Side-chain edits in a minibinder against arsenate reductase

A loop valine, flanked by a glutamate and a cysteine, marks the binding site on the target, bacterial arsenate reductase (glutaredoxin). The binder is a 76-residue miniprotein that meets this site with two helices and an N-terminal loop.

Target sequence: MSERIYHVLFLCTGNSARSILAESILNQLGHGRFVAHSAGSHPKGEVHPLALELLERNHLPTAGLRSKSWDEFAAPGAPALDFVFTVCDNAAGEVCPVWPGQPMTAHWGLEDPAEAEGDEAARKAMSAALRLLSHRIGLFLSLPLAKLDRLSLQSQLQGIGREAG

Starting binder sequence: NRESTPEGLIAAMQEQVERTPEQLGRELKKVERLVKSGASKKKILKAVDFTRKSIEAFERHQGRALAMLKELIERQ

A model of the two together, with the target as the first chain:
């Protein structure tokens, strides 16, 4: 029986915090069954310092994280994607590139932790984002991906996006 | 499978054409709200630039999909 590795892309408009956190979480918790990526429609060009700090304190992977355009995942030679999750409300309404293949998509939006005013509020918001994304990714990892039909899987993925943690 | 076909690419491009006005409408509505509320020039211009970039992204998405379509047709 061949082992399948799933490619998952997390999208956030800026690709500096929320989608970065999600990429790191899944690469850790997926235990080699998943390769997570992140990108944005309007990348800020840098990963938020508080997001990196939080990941390091929680012993989550930070190597290779960068803020980048979703065009990289539509280019020739880009990995074929199995899933695409939008993690901010604005990204759900944005028209994305045509991805290689036809990945299944779902919206897992959460509040922008970078909009909190002040260092203390921003750190608190970043921690809350990490907890919510960890919860949702945990639910995703519990799904019997090979056994669910496409419609049932789509429904389950959409339901995860409504989980408040 | 996720392998693209000419018909699938054309359908995806058509969806982008249909959805893009809705996205731009929402973004311009934000610009309008900022102008009417008397927001700072910096904040208004940031929203304008955001919308301009969305238009540029649409052009890139269509161009890339057309290049993919051309490649698939040439392989036939």
């Amino acid at each position: 029986m061949s082992e399948r590795i799933y490619h998952v892309l997390f999208l956030c408009t800026g690709n500096s915090a929320r989608s970065i956190l999600a990429e790191s979480i899944l690469n850790q918790l997926g235990h080699g069954r998943f390769v997570a990526h992140s990108a944005g429609s309007h990348p800020k060009g840098e990963v938020h310092p508080l997001a990196l700090e939080l990941l390091e304190r929680n012993h989550l992977p930070t190597a290779g994280l960068r803020s980048k355009s979703w065009d990289e995942f539509a280019a020739p030679g880009a990995p074929a994607l199995d899933f695409v999750f939008t993690v901010c409300d604005n990204a759900a309404g944005e028209v994305c590139p045509v991805w290689p293949g036809q990945p299944m998509t779902a919206h897992w939006g959460l509040e922008d932790p970078a909009e909190a005013e002040g260092d203390e509020a921003a750190r608190k918001a970043m921690s809350a984002a990490l907890r919510l994304l960890s919860h949702r990714i945990g639910l995703f990892l519990s799904l019997p991906l090979a056994k669910l039909d496409r419609l049932s899987l789509q429904s389950q993925l959409q339901g995860i996006g409504r989980e408040a943690g | 499978n996720r392998e693209s076909t000419p018909e699938g690419l054309i359908a995806a491009m058509q969806e982008q054409v249909e959805r893009t006005p809705e996205q731009l409408g929402r973004e311009l509505k934000k610009v309008e709200r900022l102008v009417k509320s008397g927001a700072s020039k910096k904040k208004i211009l940031k929203a304008v630039d955001f919308t301009r970039k969305s238009i540029e992204a649409f052009e890139r998405h269509q161009g890339r999909a057309l290049a993919m379509l051309k490649e698939l047709i040439e392989r036939q």

That valine is the target's Val95, and the binder's first helix lies against it. The second helix reaches the target's His42, Trp70 and Asp71, while the N-terminal loop sits by the target's Asp82 and Gly101. All complexes here are modeled, and every binding outcome is predicted from them rather than measured. Each round edits the best binder so far, called the reference, and is judged against it.

Round 1. What follows from changing glutamine 23 to aspartate in the first helix and histidine 61 to aspartate in the second? Prediction: Computed binding goes down, and the starting design remains the reference. The binder's Gln23 rests against the target's Glu94 and hydrogen-bonds to its Val95 backbone, while His61 lies on the target's Trp70, Cys96 and Pro97. The variant cannot be placed reliably, so its contacts are unknown. Short, charged side chains may suit these sites poorly, but neither edit can be blamed alone.

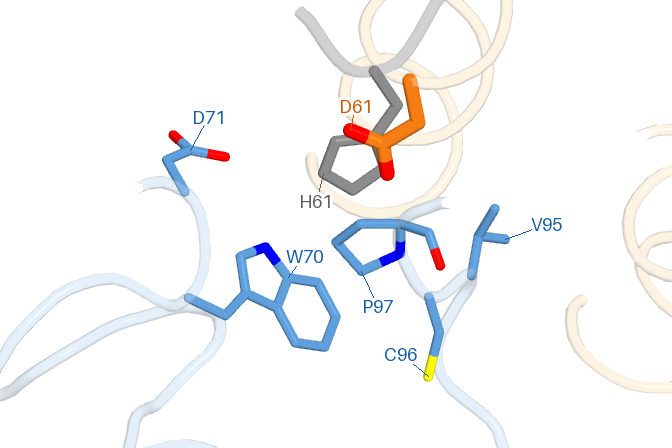
Histidine 61 to aspartate, with the old side chain in gray, the new one in orange and target residues Trp70, Asp71, Val95, Cys96 and Pro97 in blue. The close-ups each come from a single predicted structure, whose polar contacts are dashed; the text goes by what most predictions agree on, which may be fewer bonds.

Round 2. How does the binder respond to changing serine 4 to asparagine in its N-terminal loop? Prediction: The edit is predicted to strengthen binding, and this variant becomes the reference. Serine only grazes the target's Gly101, whereas asparagine brushes its Val98, Trp99 and Gln102. The binder's Glu3 gains a backbone hydrogen bond to target Gln102 and its His61 meets target Val95, although its Ala12 leaves target Val98. The benefit may come from these small adjustments together.

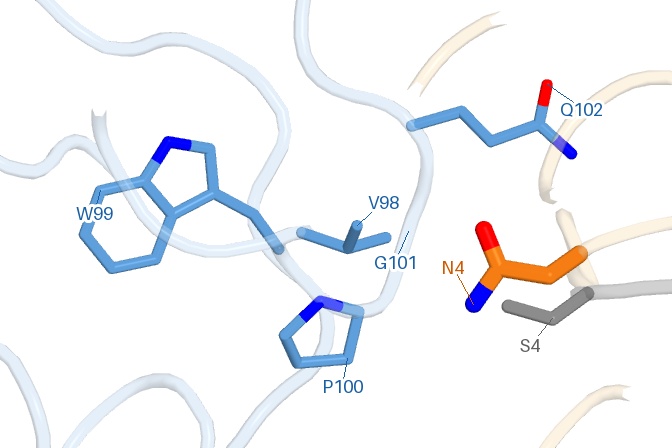
Serine 4 to asparagine, beside the target stretch from Val98 to Gln102.

Round 3. What is the effect of changing leucine 9 to arginine in the first helix? Prediction: The variant underperforms in silico and is set aside. Either side chain makes only glancing contact with the target's Val98. Elsewhere, hydrogen bonds are both gained and lost, and the binder's Arg2 stops packing against target Gly101. The contacts offer no clear explanation.

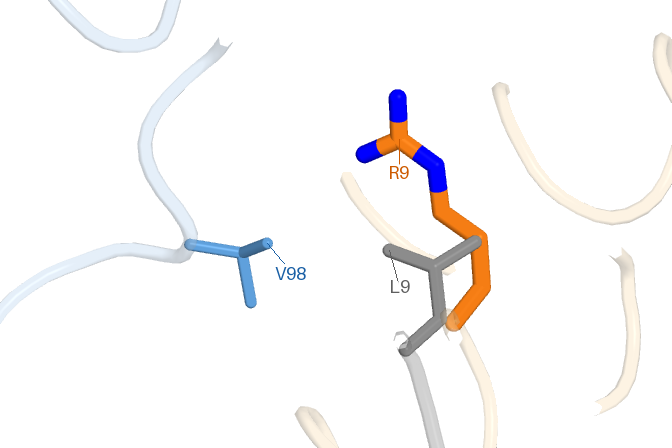
Leucine 9 to arginine, with the target's Val98.

Round 4. Suppose the edits are asparagine 4 to tryptophan in the loop and arginine 64 to tryptophan in the second helix: what happens? Prediction: Computed binding goes up sharply, and both edits enter the reference. Where asparagine made light contact, Trp4 settles against the target's Val98 and Gln102 and hydrogen-bonds to its Trp99 backbone. Binder position 64 trades a salt bridge with target Asp71 and contact with Ala74 for a broad fit across the target's Asp71, Ala74, Ala75 and Pro76. The binder's Asn1 also gains hydrogen bonds to target Asp82. Both large rings plausibly bury more surface, though this round cannot divide the credit.

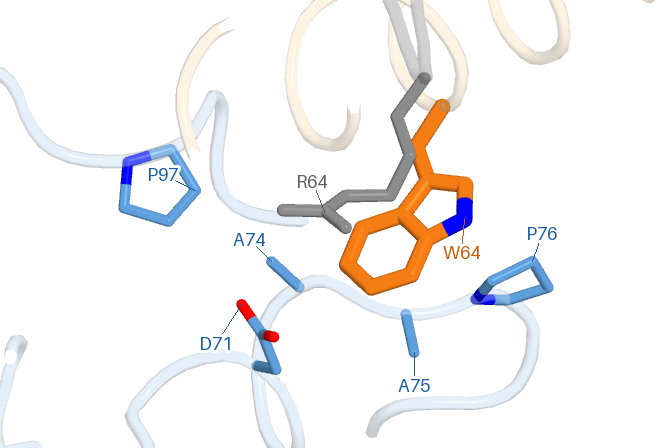
Arginine 64 to tryptophan, with target residues Asp71, Ala74, Ala75, Pro76 and Pro97.

Round 5. What comes of changing glutamine 23 to methionine and histidine 61 to tryptophan? Prediction: The pair is predicted to weaken binding greatly and is dropped. In the reference, the binder's Gln23 hydrogen-bonds to the target's Val95 backbone, and His61 fits against target Trp70 and Pro97 while bonding to Asp71. No dependable arrangement emerges for the variant. Methionine lacks glutamine's amide and tryptophan may be too bulky, but both explanations are inferences.

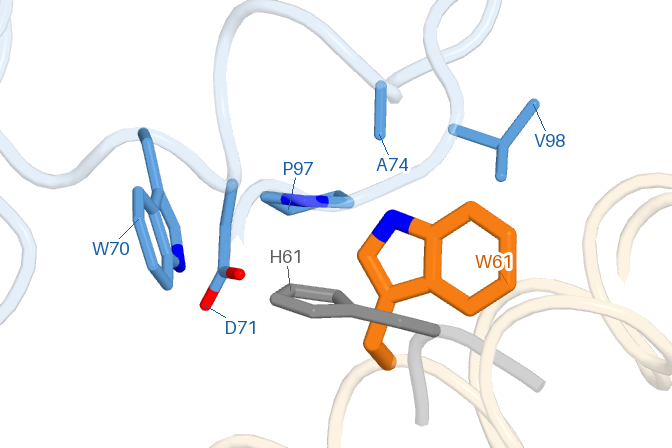
Histidine 61 to tryptophan, among target residues Trp70, Asp71, Ala74, Pro97 and Val98.

Round 6. How do threonine 5 to arginine and phenylalanine 50 to glutamine fare together? Prediction: The variant is inferior by the score, so the reference stands. Binder position 5, in the loop, has no lasting target contact in either form. On the second helix, Phe50 lies against the target's Thr13 and His42; glutamine still touches and hydrogen-bonds to His42 but loses Thr13. Reduced aromatic packing is a plausible cause, although the edits are not separated.

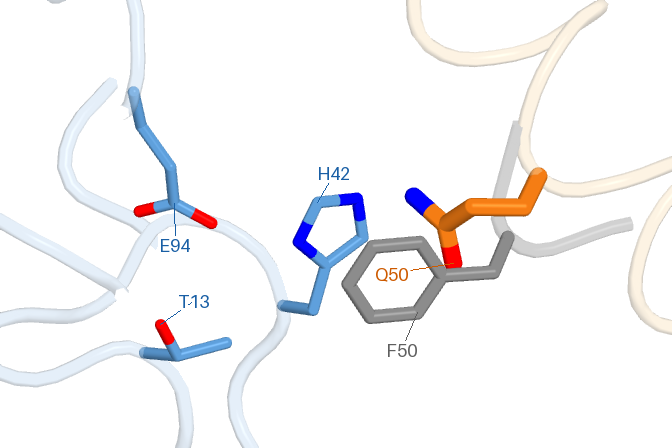
Phenylalanine 50 to glutamine, with the target's Thr13, His42 and Glu94.

Round 7. What does changing histidine 61 to glutamine do on its own? Prediction: Computed binding goes down, and histidine stays. Glutamine keeps contact with the target's Pro97 but gives up the packing against its Trp70 and the hydrogen bond to its Asp71. This suggests that the site favors a compact ring able to pack and hydrogen-bond at once.

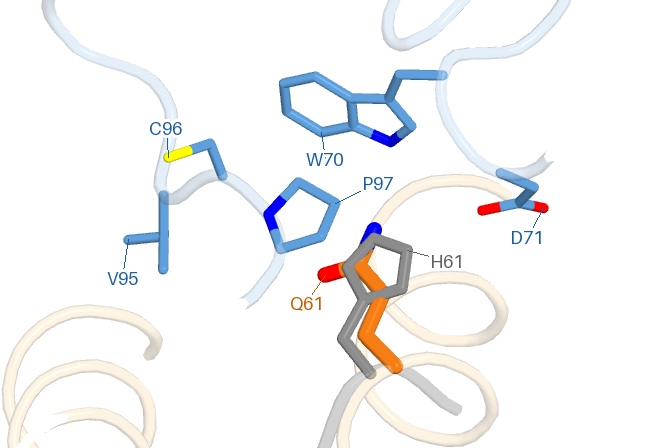
Histidine 61 to glutamine, with target residues Trp70, Asp71, Val95, Cys96 and Pro97.

Round 8. Where do tryptophan 4 to leucine and lysine 53 to threonine leave the design? Prediction: It underperforms by a wide margin in silico, and neither edit is kept. Leucine merely skims the target's Gln102, losing the fit against its Val98 and the bond to its Trp99 backbone. The binder's Asn1 also loses part of its hold. On the second helix, threonine touches target His42 just as lysine does, so the loop edit is the likelier cause.

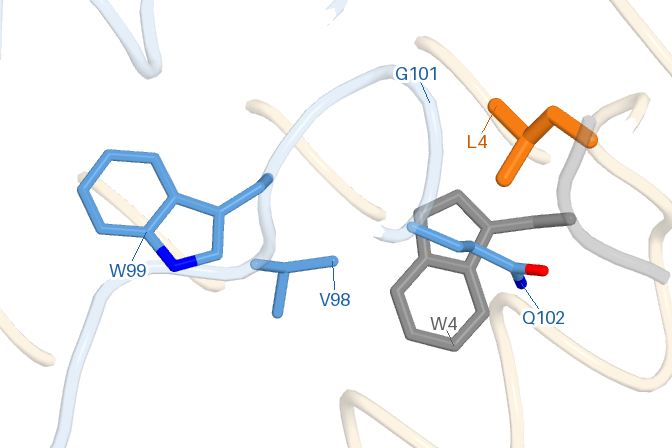
Tryptophan 4 to leucine, beside target residues Val98, Trp99, Gly101 and Gln102.

Round 9. What results from changing arginine 19 to lysine and arginine 60 to glutamine? Prediction: These edits are predicted to weaken binding, and both arginines remain. On the first helix, Arg19 leans on the target's Val95 and hydrogen-bonds to its Ala92 backbone, whereas lysine hardly reaches Val95. On the second, glutamine forfeits Arg60's salt bridge to target Asp71 and finds no stable partner. Either loss could account for the decline.

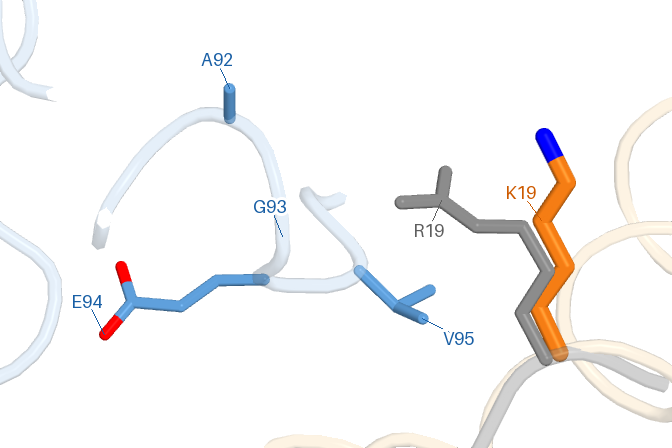
Arginine 19 to lysine, with the target stretch from Ala92 to Val95.

Round 10. How does the design fare with arginine 2 to leucine and glutamine 16 to asparagine? Prediction: Computed binding is essentially unchanged, and the reference is retained. In the binder's loop, Leu2 preserves the backbone-to-backbone hydrogen bond with target Gly101 and removes a positive charge near target Arg150. On the first helix, Asn16 reproduces glutamine's contact with target Val95 and its bond to the Cys96 backbone. Keeping these interactions probably explains the tie.

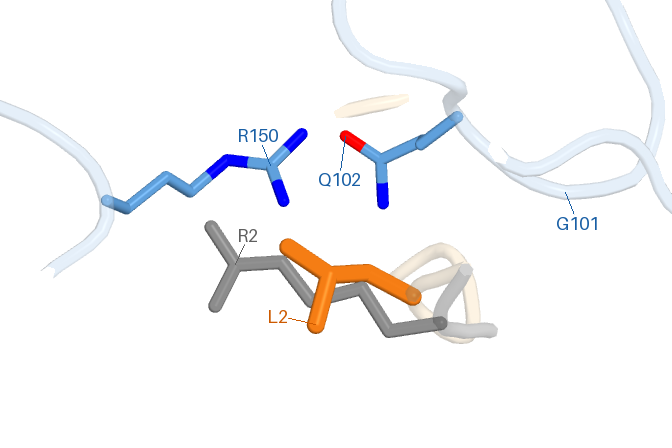
Arginine 2 to leucine, with the target's Gly101, Gln102 and Arg150.

Round 11. What happens on changing asparagine 1 to valine and tryptophan 4 to serine? Prediction: Computed binding goes down steeply, and the variant is discarded. The binder's Val1 keeps a backbone hydrogen bond to target Asp82 but cannot make asparagine's side-chain bond. Its Ser4 loses the packing against target Val98 and the bond to the Trp99 backbone. As in round 8, a large drop accompanies removal of the ring, though again a second edit is involved.

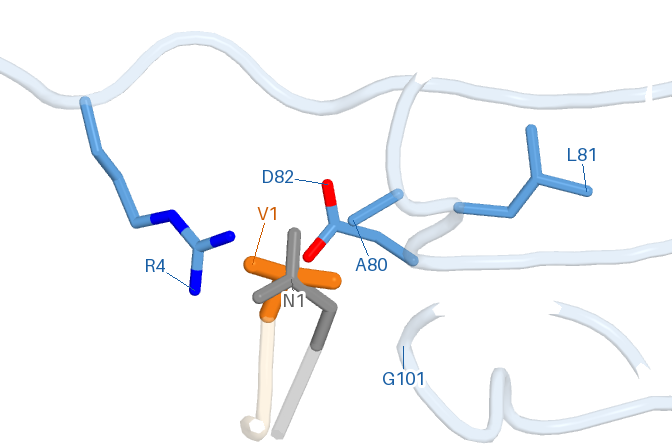
Asparagine 1 to valine, with target residues Arg4, Ala80, Leu81, Asp82 and Gly101.

Round 12. What is the outcome of changing threonine 20 to phenylalanine in the first helix? Prediction: The variant is about level with the reference by the score and is not adopted. Phenylalanine presses against the target's Val95, which threonine scarcely meets, and the binder's Phe58 joins it there. The added contact alone brings no clear predicted benefit.

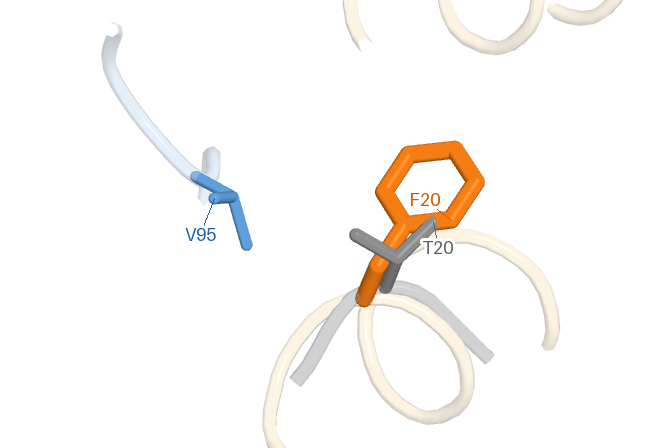
Threonine 20 to phenylalanine, with the target's Val95.

Round 13. What if glycine 8 to glutamate accompanies threonine 20 to phenylalanine? Prediction: This pair outperforms the reference in silico, and both edits are carried forward. The binder's Phe20 and Phe58 again meet target Val95, while its Lys53 leaves target His42. On the first helix, Glu8 hydrogen-bonds to target Gln102, where glycine had no lasting contact. Comparison with round 12 points to glutamate as the difference, perhaps through this bond or its greater tendency to form a helix. It is not tested without Phe20.

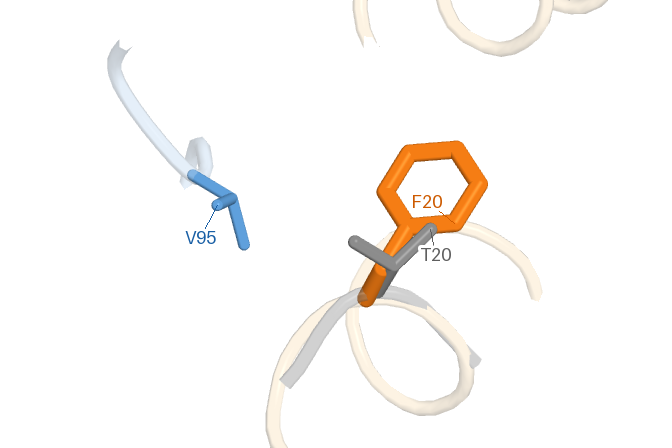
Threonine 20 to phenylalanine in the paired variant, beside the target's Val95.

Round 14. What does changing tryptophan 4 to asparagine do by itself? Prediction: The edit is predicted to weaken binding, so tryptophan stays. Asparagine still lies against the target's Gln102 but loses the contact with its Val98 and the bond to its Trp99 backbone. The binder's Arg2 also lets go of target Gln102. This single edit shows that Trp4 contributes to predicted binding in its own right, probably by spanning this part of the target loop.

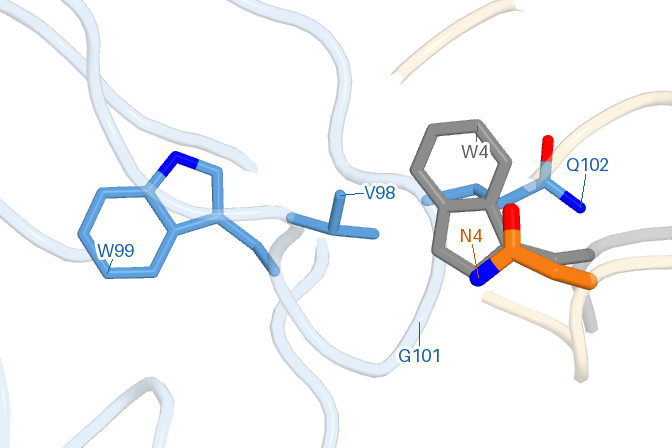
Tryptophan 4 to asparagine, with target residues Val98, Trp99, Gly101 and Gln102.

Round 15. How do arginine 2 to lysine and tryptophan 4 to tyrosine compare with the reference? Prediction: Computed binding holds roughly steady, and the reference is unchanged. Like tryptophan, tyrosine covers the target's Val98 and Gln102 and hydrogen-bonds to its Trp99 backbone. Lysine leaves target Arg150 but retains the backbone bond with Gly101. An aromatic ring bearing a hydrogen-bond donor seems to be what suits binder position 4.

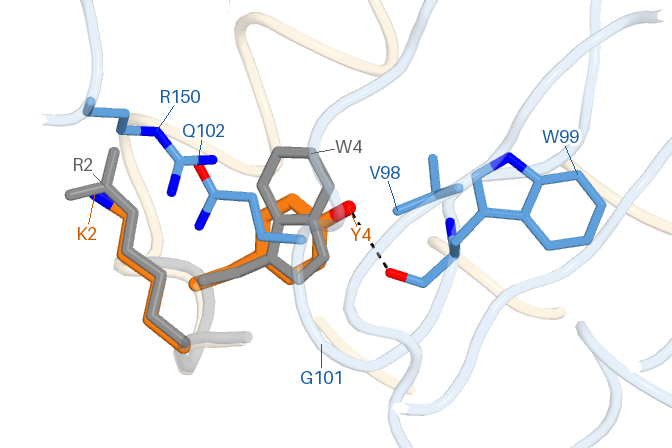
Tryptophan 4 to tyrosine and arginine 2 to lysine, with target residues Val98, Trp99, Gly101, Gln102 and Arg150.

Round 16. What follows from glutamate 3 to aspartate together with arginine 19 to alanine? Prediction: The two designs perform about equally in silico, and neither edit is taken up. The binder's Asp3 makes a backbone hydrogen bond to target Gln102, which glutamate only brushes. Alanine gives up most of Arg19's contact with target Val95 at little apparent cost. This hints that the lost salt bridge mattered more in round 9, although Arg19 then had a hydrogen bond that it now lacks.

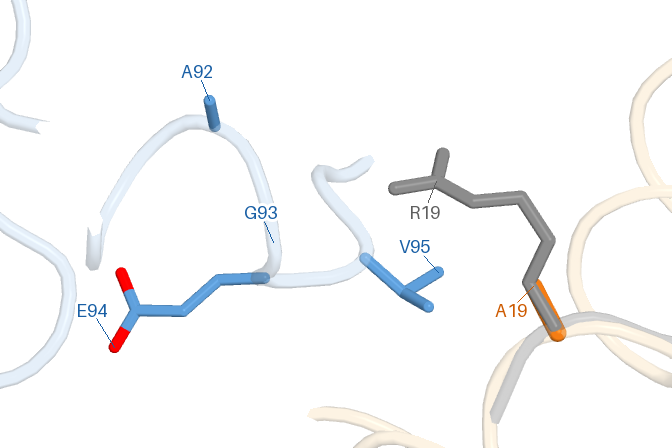
Arginine 19 to alanine, beside target residues Ala92, Gly93, Glu94 and Val95.

Round 17. What is the effect of changing asparagine 1 to arginine? Prediction: Modeled binding stays about the same, so asparagine remains. Arginine keeps the backbone bond to target Asp82, replaces the side-chain bond with a salt bridge, and hydrogen-bonds to the target's Ala80 backbone. It also brings positive charge near the target's Arg4, which may offset those gains.

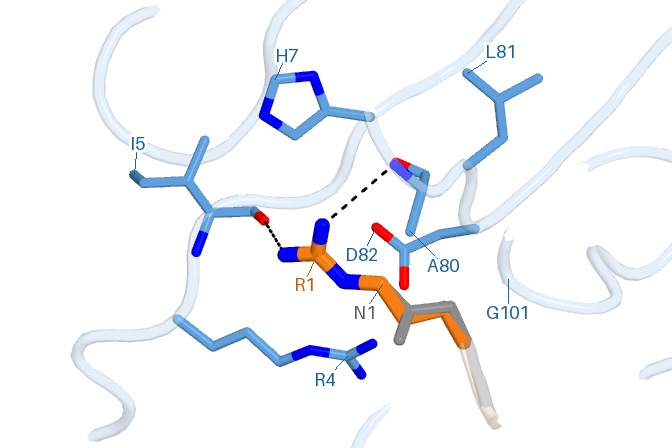
Asparagine 1 to arginine, with target residues including Arg4, Ala80, Leu81, Asp82 and Gly101.

Round 18. What comes of changing asparagine 1 to tryptophan and histidine 61 to leucine? Prediction: The variant is far inferior by the score, and the reference holds. The binder's Trp1 touches target Gly101 but loses asparagine's contacts with target Ala80 and Asp82, hydrogen bonds included. Leucine fits against the target's Trp70, Cys96 and Pro97 but cannot bond to its Asp71. Both edits remove polar links to aspartates, and either or both may be responsible.

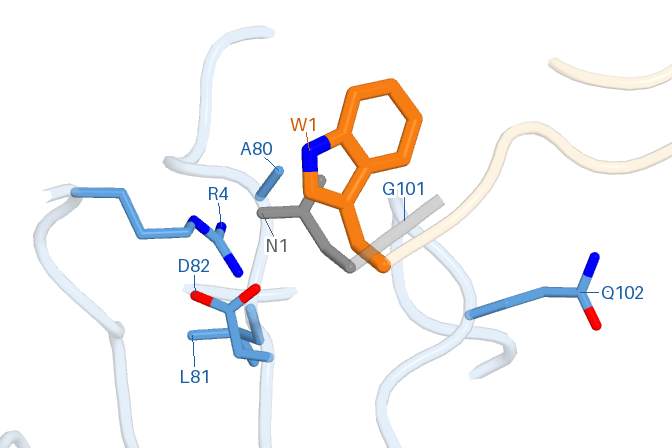
Asparagine 1 to tryptophan, with target residues including Ala80, Asp82, Gly101 and Gln102.

The best design overall is the one from round 13, which is predicted to bind far more strongly than the start. Its net edits are serine 4 to tryptophan, glycine 8 to glutamate, threonine 20 to phenylalanine and arginine 64 to tryptophan.

Final binder sequence: NREWTPEELIAAMQEQVERFPEQLGRELKKVERLVKSGASKKKILKAVDFTRKSIEAFERHQGWALAMLKELIERQ

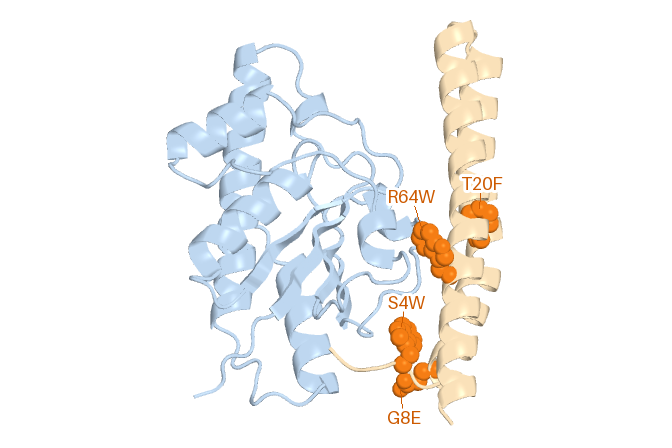
The whole final complex, with the target in pale blue, the binder in pale orange and the side chains that differ from the start as orange spheres.

Against this target, the predictions favor side chains that combine packing with hydrogen bonding. The clearest cases are tryptophan or tyrosine at binder position 4, against the target's Val98, Trp99 and Gln102, and histidine at binder position 61, against the target's Trp70, Asp71 and Pro97. They also favor glutamate at binder position 8 to reach target Gln102, at least alongside Phe20. Tryptophan at binder position 64 covers the target's Ala74 to Pro76, though its separate worth is untested.

Paired edits give more tentative support to an amide at binder positions 16 and 23 for the backbone around target Val95, an aromatic ring at 50 for target Thr13 and His42, a positive charge at 60 for target Asp71, and a hydrogen-bond donor at 1 for target Asp82. Binder positions 2, 3 and 19 appear more tolerant. The predictions disfavor the small or nonaromatic side chains tried at position 4, every tested replacement of the binder's His61, and arginine at position 9. Extra contact alone, as with phenylalanine at position 20, need not raise computed binding.